The target is a single-stranded DNA binding protein from Pseudomonadaceae: MEDKWGGDYSVTLEVDHGILTEERAQQINGFWSGDDYRLDEESGDVVMAVIRLAGATLIRVMFEQGGAFFGEKDTGTQLAWTDDLHEEEGWGGTDETIFGWCGIRCVGADVEVPGFDNVELKEVATSERGLP

The starting nanobody, numbered sequentially along its chain, is: DVQLQESGGGLVQAGGSLRLSCAASGSINDFDFMGWWRQAPGKEREFVARILIGVYIRLADSVKGRFTISIDSAENTLALQMNRLKPEDTAVYYCFAYDGEKYWGQGTQVTVSS

Structure prediction before any mutation:
Amino acid sequence: MEDKWGGDYSVTLEVDHGILTEERAQQINGFWSGDDYRLDEESGDVVMAVIRLAGATLIRVMFEQGGAFFGEKDTGTQLAWTDDLHEEEGWGGTDETIFGWCGIRCVGADVEVPGFDNVELKEVATSERGLP
Amino acid sequence: DVQLQESGGGLVQAGGSLRLSCAASGSINDFDFMGWWRQAPGKEREFVARILIGVYIRLADSVKGRFTISIDSAENTLALQMNRLKPEDTAVYYCFAYDGEKYWGQGTQVTVSS
């Protein structure tokens, strides 16, 4: 489903499943409200629910900071955004590993905040109000 | 083959300051990042500060506004300036460096008395 402004946001995550176990994922998912909903959306797979939550968290933080665009060769940027994820409440904080307590790191992103050139004016027919 | 040596620890009254130094046996510019971790008795080692040379600095929330991390290229040292120290800052402080391999110093004791 496309969002209302038609933009796509992506982050690329690397997961250490030796760290992000089912038990660890249950701790992370249970910290934030809506844990049952997130678990249901991933058909009971709490690890997948947490990975999806990490992506959503990063996109929100990136959007609030003016966006992000980087890839696998941008190791300093990867570390900076990974640190931002880890320092969000419930994610375990920064440690000496690149994966953190939660076992997740950010290795890429394409999150662009809309500017003047990214929007256009169009007339909206009344029959399209309330689109999902 | 890389060796890190901390210095500057000691006993200080609450509200006081200390400056830790970490000397490296190789060029500090060869590391991807350096930082400081600390460990209080009976607790896990915790992050204090990280510096990615020329790019970025991160401080733990508990020390923001009180601690400053820096590199002195002329002395080839990493430093941690610790101001407004609190008893809960009492710990062994470890220098850390990364160049694809992890390197730890031996640690230096910081004790903050109330």
């Amino acid at each position: 489903m496309e969002d209302k402004w038609g933009g796509d946001y992506s982050v690329t995550l690397e997961v250490d499943h030796g760290i992000l176990t089912e038990e660890r994922a249950q701790q992370i998912n249970g910290f934030w409200s809506g844990d049952d909903y997130r678990l249901d959306e991933e058909s009971g797979d709490v690890v997948m629910a947490v990975i999806r939550l990490a992506g959503a968290t990063l996109i929100r933080v990136m959007f609030e900071q003016g966006g992000a665009f980087f890839g696998e060769k941008d190791t300093g940027t990867q570390l900076a955004w990974t640190d931002d994820l880890h320092e969000e409440e419930g994610w375990g904080g920064t440690d000496e590993t690149i994966f953190g307590w939660c076992g997740i790191r950010c290795v890429g992103a394409d999150v662009e905040v809309p500017g003047f050139d990214n929007v256009e004016l169009k007339e909206v027919a009344t029959s399209e109000r309330g689109l999902p | 083959d890389v060796q890190l040596q901390e210095s500057g620890g000691g006993l200080v009254q609450a509200g006081g300051s200390l400056r830790l130094s970490c000397a490296a046996s190789g060029s500090i510019n060869d590391f991807d990042f350096m930082g400081w971790w600390r460990q209080a008795p009976g607790k896990e080692r915790e992050f204090v500060a990280r510096i990615l040379i020329g790019v970025y600095i991160r401080l733990a929330d508990s020390v923001k506004g009180r601690f400053t991390i820096s590199i002195d290229s002329a002395e080839n040292t990493l430093a941690l300036q610790m101001n407004r120290l609190k008893p809960e800052d009492t710990a062994v402080y470890y220098c850390f460096a990364y160049d694809g391999e992890k390197y730890w110093g031996q640690g230096t004791q910081v004790t903050v008395s109330s």

Nothing here is measured in a laboratory: every structure and outcome is a computed prediction.

The first design changes the binder's Tyr56 to Arg and Arg58 to Asn, both in CDR2. Modelled in complex with the target, it is seemingly a far stronger binder than the start, which has no reliable placement. Arg56 lies against the target's Ala80 and forms salt bridges with Asp83 and Asp84, while Asn58 hydrogen-bonds to Asp83. A positive charge plausibly suits this acidic helix, though the substitutions share the credit. Both are carried forward.

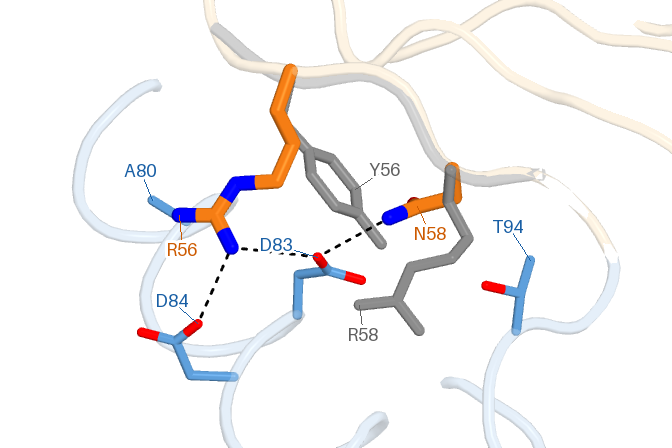
Tyr56 to Arg and Arg58 to Asn, with old side chains in gray overlaid on the new pose, new ones in orange, and the target's Ala80, Asp83 and Asp84 in blue. Each close-up shows one of several predicted models, with close polar atoms joined by dashes; some don't hold up in repeat predictions, and the text doesn't count them.

With Arg50 to Met in CDR2 and Tyr98 to Asn in CDR3, the nanobody should bind far less tightly than the best design so far. Methionine cannot reproduce Arg50's salt bridge to the target's Asp83, and asparagine lacks the ring that covers the target's Thr97 and Ile98. Either loss could explain why no dependable complex emerges.

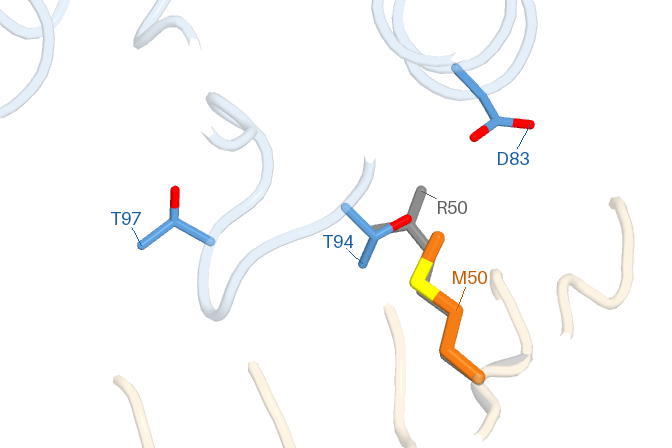
Arg50 to Met, overlaid near the target's Asp83 and Thr94.

Changing Val55 to Ile and Arg56 to Ile probably sinks affinity far below that of the best design so far. Val55, in CDR2, fits against the target's Gly76, Leu79 and Ala80, where an extra carbon may crowd the helix. Ile56 also gives up the charge that pairs with the aspartates.

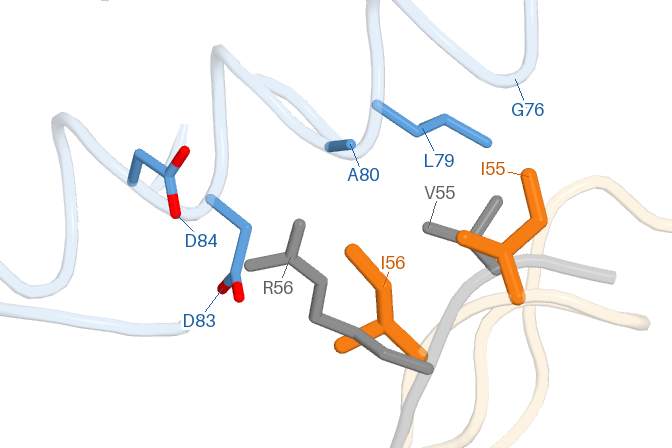
Val55 to Ile and Arg56 to Ile, overlaid near the target's Leu79, Ala80 and Asp84.

With Phe96 to Val and Lys102 to Thr, both in CDR3, the binder's predicted hold tightens. Phe96 rests on the target's Glu96, whereas valine makes no persistent contact. Thr102 still touches that glutamate but trades lysine's salt bridge for a hydrogen bond to its backbone. A short polar side chain may fix this loop more precisely than a flexible lysine, though neither substitution is tested alone. Both are kept.

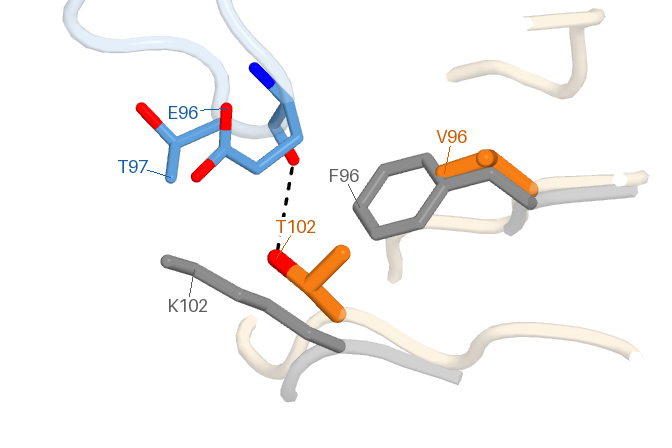
Phe96 to Val and Lys102 to Thr beside the target's Glu96 and Thr97.

Should Phe33 to Ile in CDR1 and Leu52 to Ile in CDR2 be adopted, the target is expected to be held far more weakly. Phe33 spans the target's Glu96, Thr97 and Ile98, and Leu52 leans on its Asp83. Isoleucine preserves hydrophobicity at both positions, so the trouble is probably shape: it has no flat ring and branches closer to the backbone.

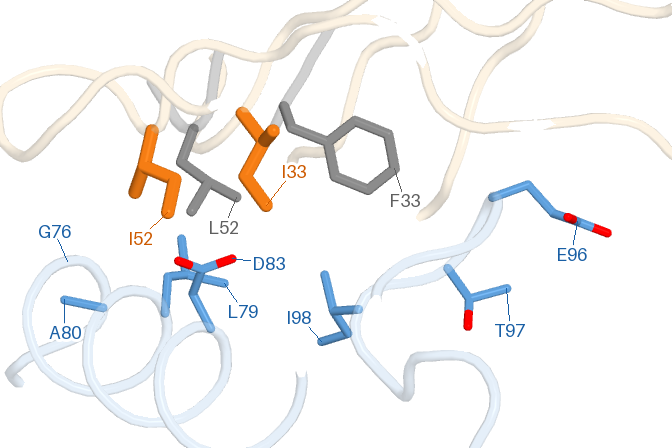
Phe33 to Ile and Leu52 to Ile near the target's Asp83, Thr97 and Ile98.

The design with Tyr98 to Phe and Thr102 to Asp is, as modelled, a much weaker binder. Phenylalanine retains the ring that meets the target's Thr97 and Ile98, losing only a hydroxyl. Aspartate puts a negative charge where Thr102 meets the target's Glu96, so repulsion is a plausible but unproven cause.

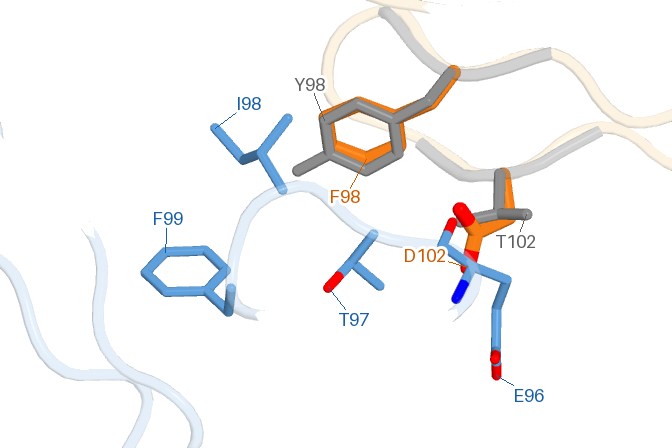
Tyr98 to Phe and Thr102 to Asp, overlaid near the target's Glu96 and Ile98.

A design carrying Arg50 to Gln and Asn58 to Thr should bind far less tightly. Both original residues engage the target's Asp83. Glutamine is polar but cannot form a salt bridge, and threonine may be too short to preserve Asn58's hydrogen bond.

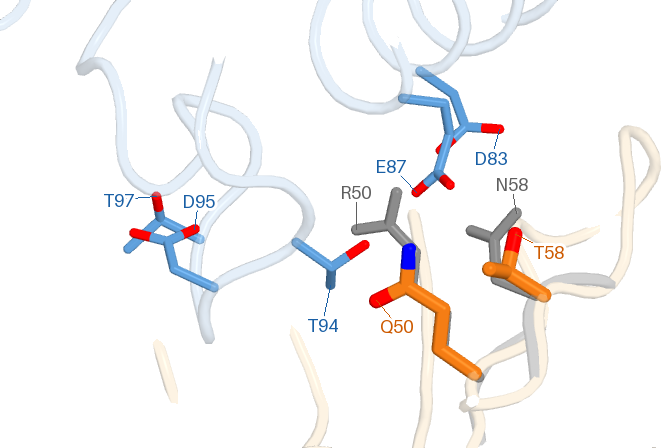
Arg50 to Gln and Asn58 to Thr, overlaid near the target's Asp83 and Thr94.

With Arg56 to Asn alone, affinity probably falls far below that of the best design so far, and the binder can no longer be placed reliably. This substitution isolates position 56. Polarity is apparently not enough: the target's Asp83 and Asp84 seem to call for arginine's reach and charge.

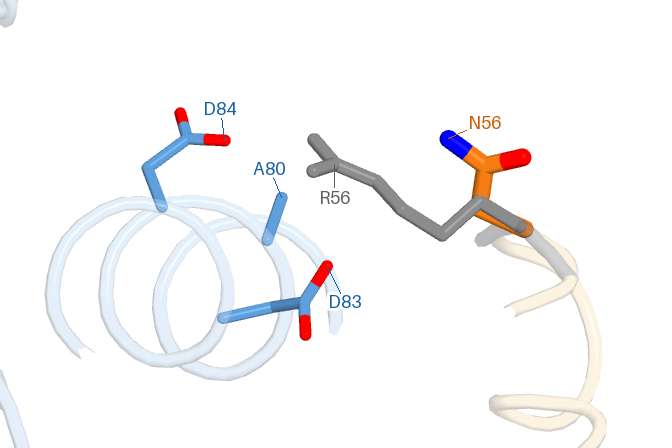
Arg56 to Asn, overlaid near the target's Ala80, Asp83 and Asp84.

With Asp32 to Asn and Phe33 to Trp in CDR1, the predicted hold loosens greatly. Asp32 touches the target's Leu79 and Ile98, and asparagine is nearly the same shape. Tryptophan may be too broad for Phe33's place on the target's loop, but the effects cannot be separated.

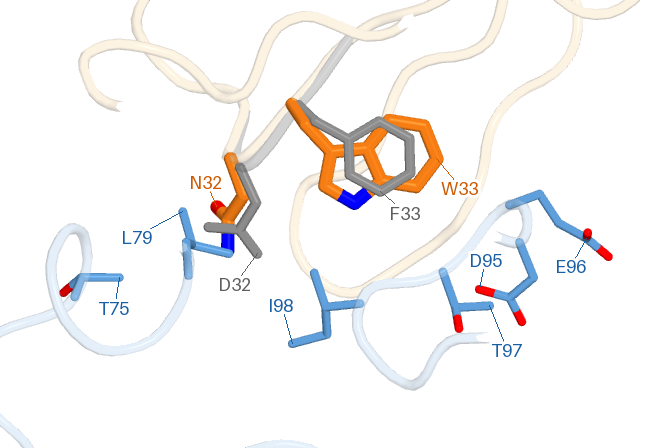
Asp32 to Asn and Phe33 to Trp, overlaid near the target's Leu79, Thr97 and Ile98.

Should Arg56 to Ile and Asn58 to Arg be adopted, a far weaker grip is expected. The pair moves the positive charge back to position 58, giving up Arg56's salt bridges and Asn58's hydrogen bond at the target's helix. Where the charge sits appears to matter.

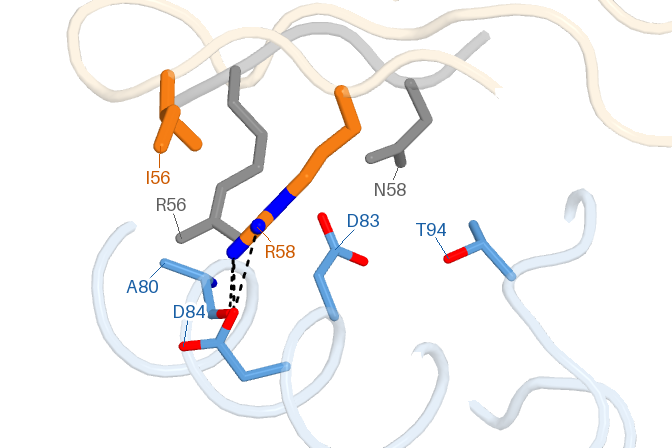
Arg56 to Ile and Asn58 to Arg near the target's Asp83 and Asp84.

Modelled with Arg50 to Ser and Arg56 to Lys, the nanobody is seemingly a far weaker binder. Serine removes both the charge facing the target's Asp83 and the long chain lying on its Thr94. Lysine stays positive but lacks arginine's broad, hydrogen-bonding guanidinium group.

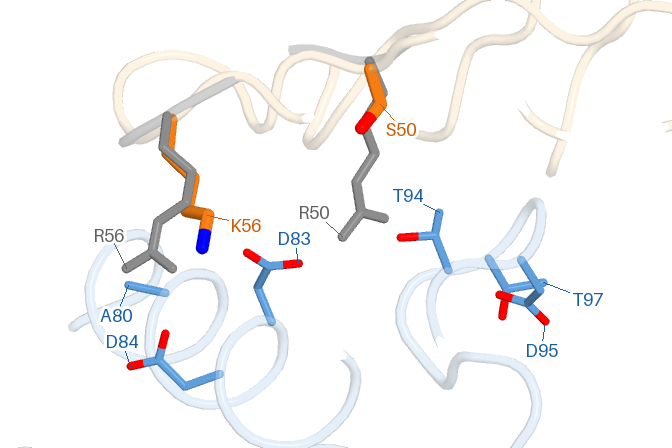
Arg50 to Ser and Arg56 to Lys, overlaid near the target's Asp83, Asp84 and Thr94.

The Leu52 to Trp design should bind much less tightly than the best design so far. Leu52 rests on the target's Asp83, which also receives the binder's Arg50, Arg56 and Asn58. A bulky indole probably cannot fit without disturbing this arrangement.

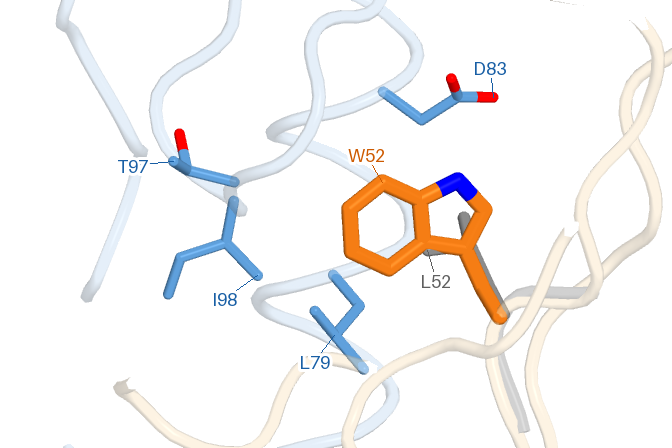
Leu52 to Trp, overlaid near the target's Leu79 and Asp83.

After Asn58 to Arg and Tyr98 to Ile, affinity probably drops steeply. Arg56 remains this time, yet the model finds no settled arrangement. Losing the asparagine's hydrogen bond to the target's Asp83, or the tyrosine ring over its Thr97 and Ile98, could be responsible.

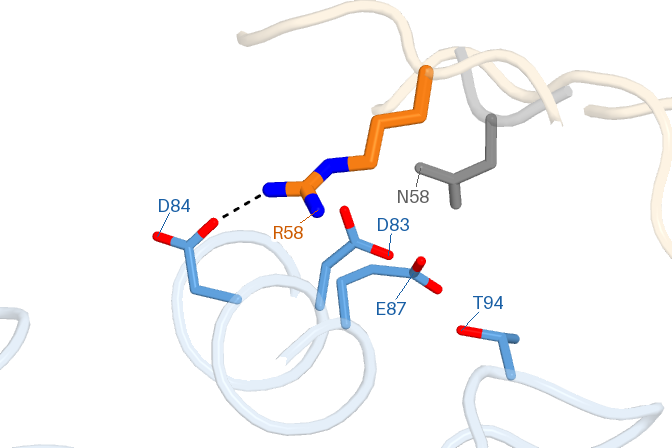
Asn58 to Arg near the target's Asp83 and Glu87.

With Arg50 to Asn and Arg56 to Lys, the computed hold loosens greatly. Again a neutral residue replaces a salt bridge partner of the target's Asp83. Because Lys56 appears only alongside the loss of Arg50, whether lysine could serve there remains open.

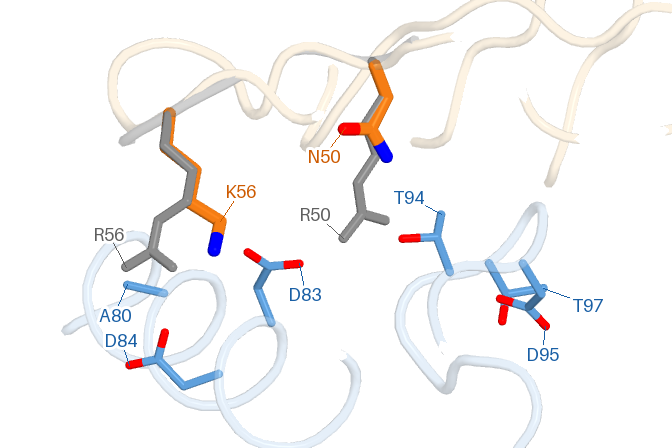
Arg50 to Asn and Arg56 to Lys, overlaid near the target's Asp83 and Asp84.

Should Val55 to Leu and Arg56 to His be adopted, the target is predicted to be held far more weakly. Leucine adds bulk where valine sits close to the target's Gly76 and Ala80. Histidine, shorter than arginine and mostly uncharged at neutral pH, is probably a poor partner for the aspartates.

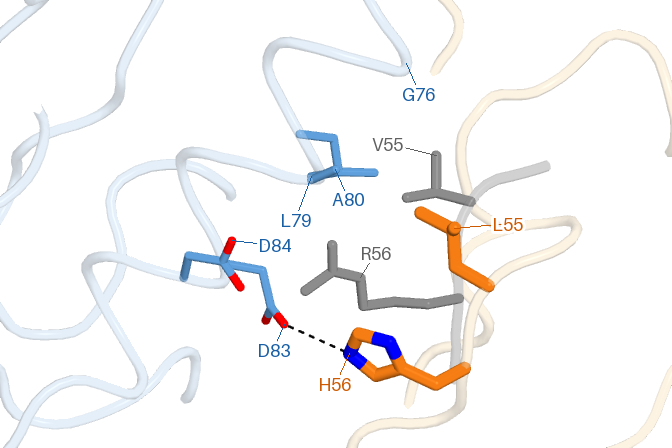
Val55 to Leu and Arg56 to His near the target's Gly76, Ala80 and Asp84.

The Asp32 to Tyr design, modelled with the target, is seemingly a stronger binder than the best design so far. Tyrosine keeps the contacts with the target's Leu79 and Ile98 and also reaches Thr75. An aromatic ring likely suits this largely hydrophobic patch better than a small carboxylate. The substitution is carried forward.

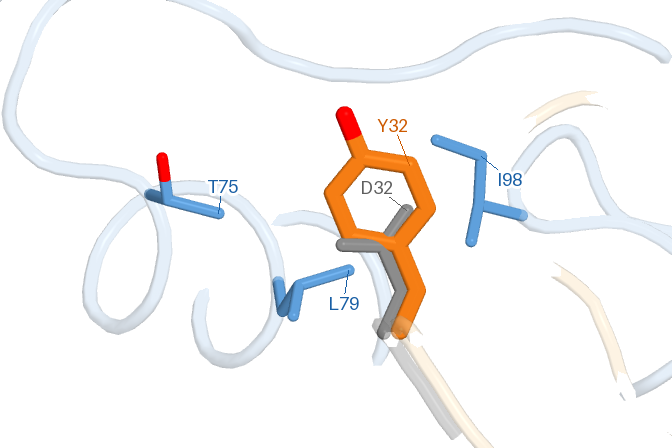
Asp32 to Tyr beside the target's Thr75, Leu79 and Ile98.

With Asn58 to Arg and Thr102 to Arg, the nanobody should bind far less tightly. Arg58 forms salt bridges with the target's Asp83 and Glu87, Arg102 forms one with its Glu96, and the binder's Leu52 now touches its Leu79. These gains do not explain the result. The loss of Thr102's hydrogen bond to the target's backbone may contribute.

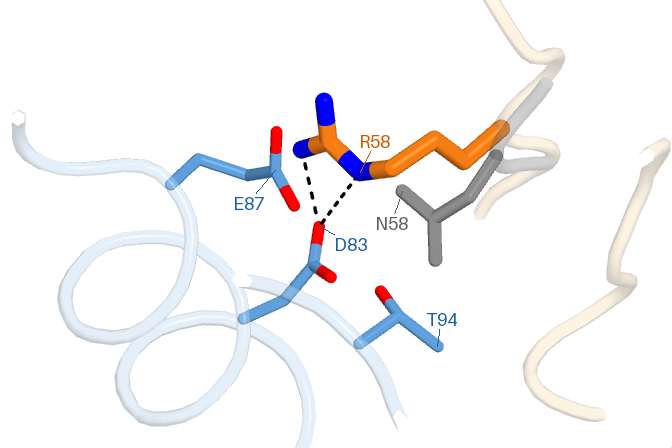
Asn58 to Arg beside the target's Asp83 and Glu87.

With Tyr32 to Val, affinity probably sinks below that of the best design so far. Valine keeps the target's Leu79 but no longer reaches Thr75 or Ile98, and the binder's framework Trp37 loses contact with the target's Thr94. Position 32 seems to need size as well as hydrophobicity.

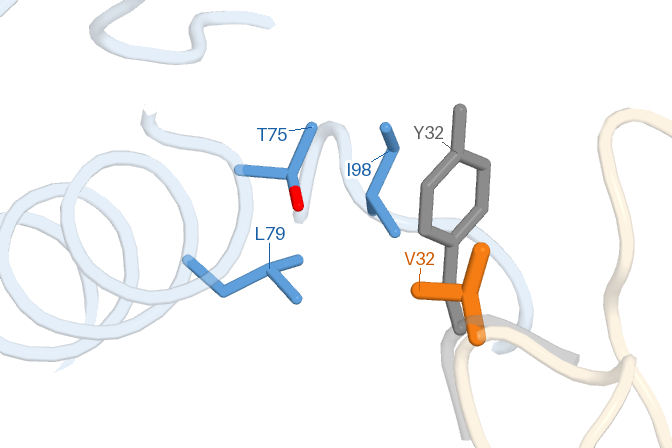
Tyr32 to Val beside the target's Thr75, Leu79 and Ile98.

The best design overall combines Asp32 to Tyr, Tyr56 to Arg, Arg58 to Asn, Phe96 to Val and Lys102 to Thr. It is predicted to bind far better than the start, with moderate confidence in its interface. Its sequence is: DVQLQESGGGLVQAGGSLRLSCAASGSINDFYFMGWWRQAPGKEREFVARILIGVRINLADSVKGRFTISIDSAENTLALQMNRLKPEDTAVYYCVAYDGETYWGQGTQVTVSS

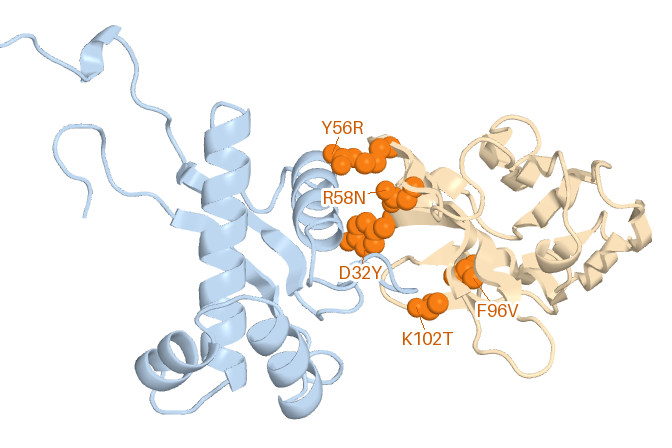
The final complex, with the target pale blue, the binder pale orange and side chains that differ from the start as orange spheres.

Against the target's acidic helix, the predictions favor a binder with Arg50 and Arg56 for salt bridges, Asn58 for a hydrogen bond, and compact hydrophobic Leu52 and Val55. Against the target's loop from Thr94 to Ile98, they favor aromatic Phe33 and Tyr98, supported by framework Trp37, Phe47 and Trp104, with a small polar Thr102 bonding to the loop's backbone. A large ring at binder position 32 links helix and loop.

The evidence is clearest at binder positions 32, 52 and 56, where substitutions are tested singly. The predictions argue against shrinking Tyr32, enlarging Leu52 or removing Arg56's charge. Less directly, they disfavor replacing Arg50 or putting charged residues at 58 and 102, even where these add salt bridges.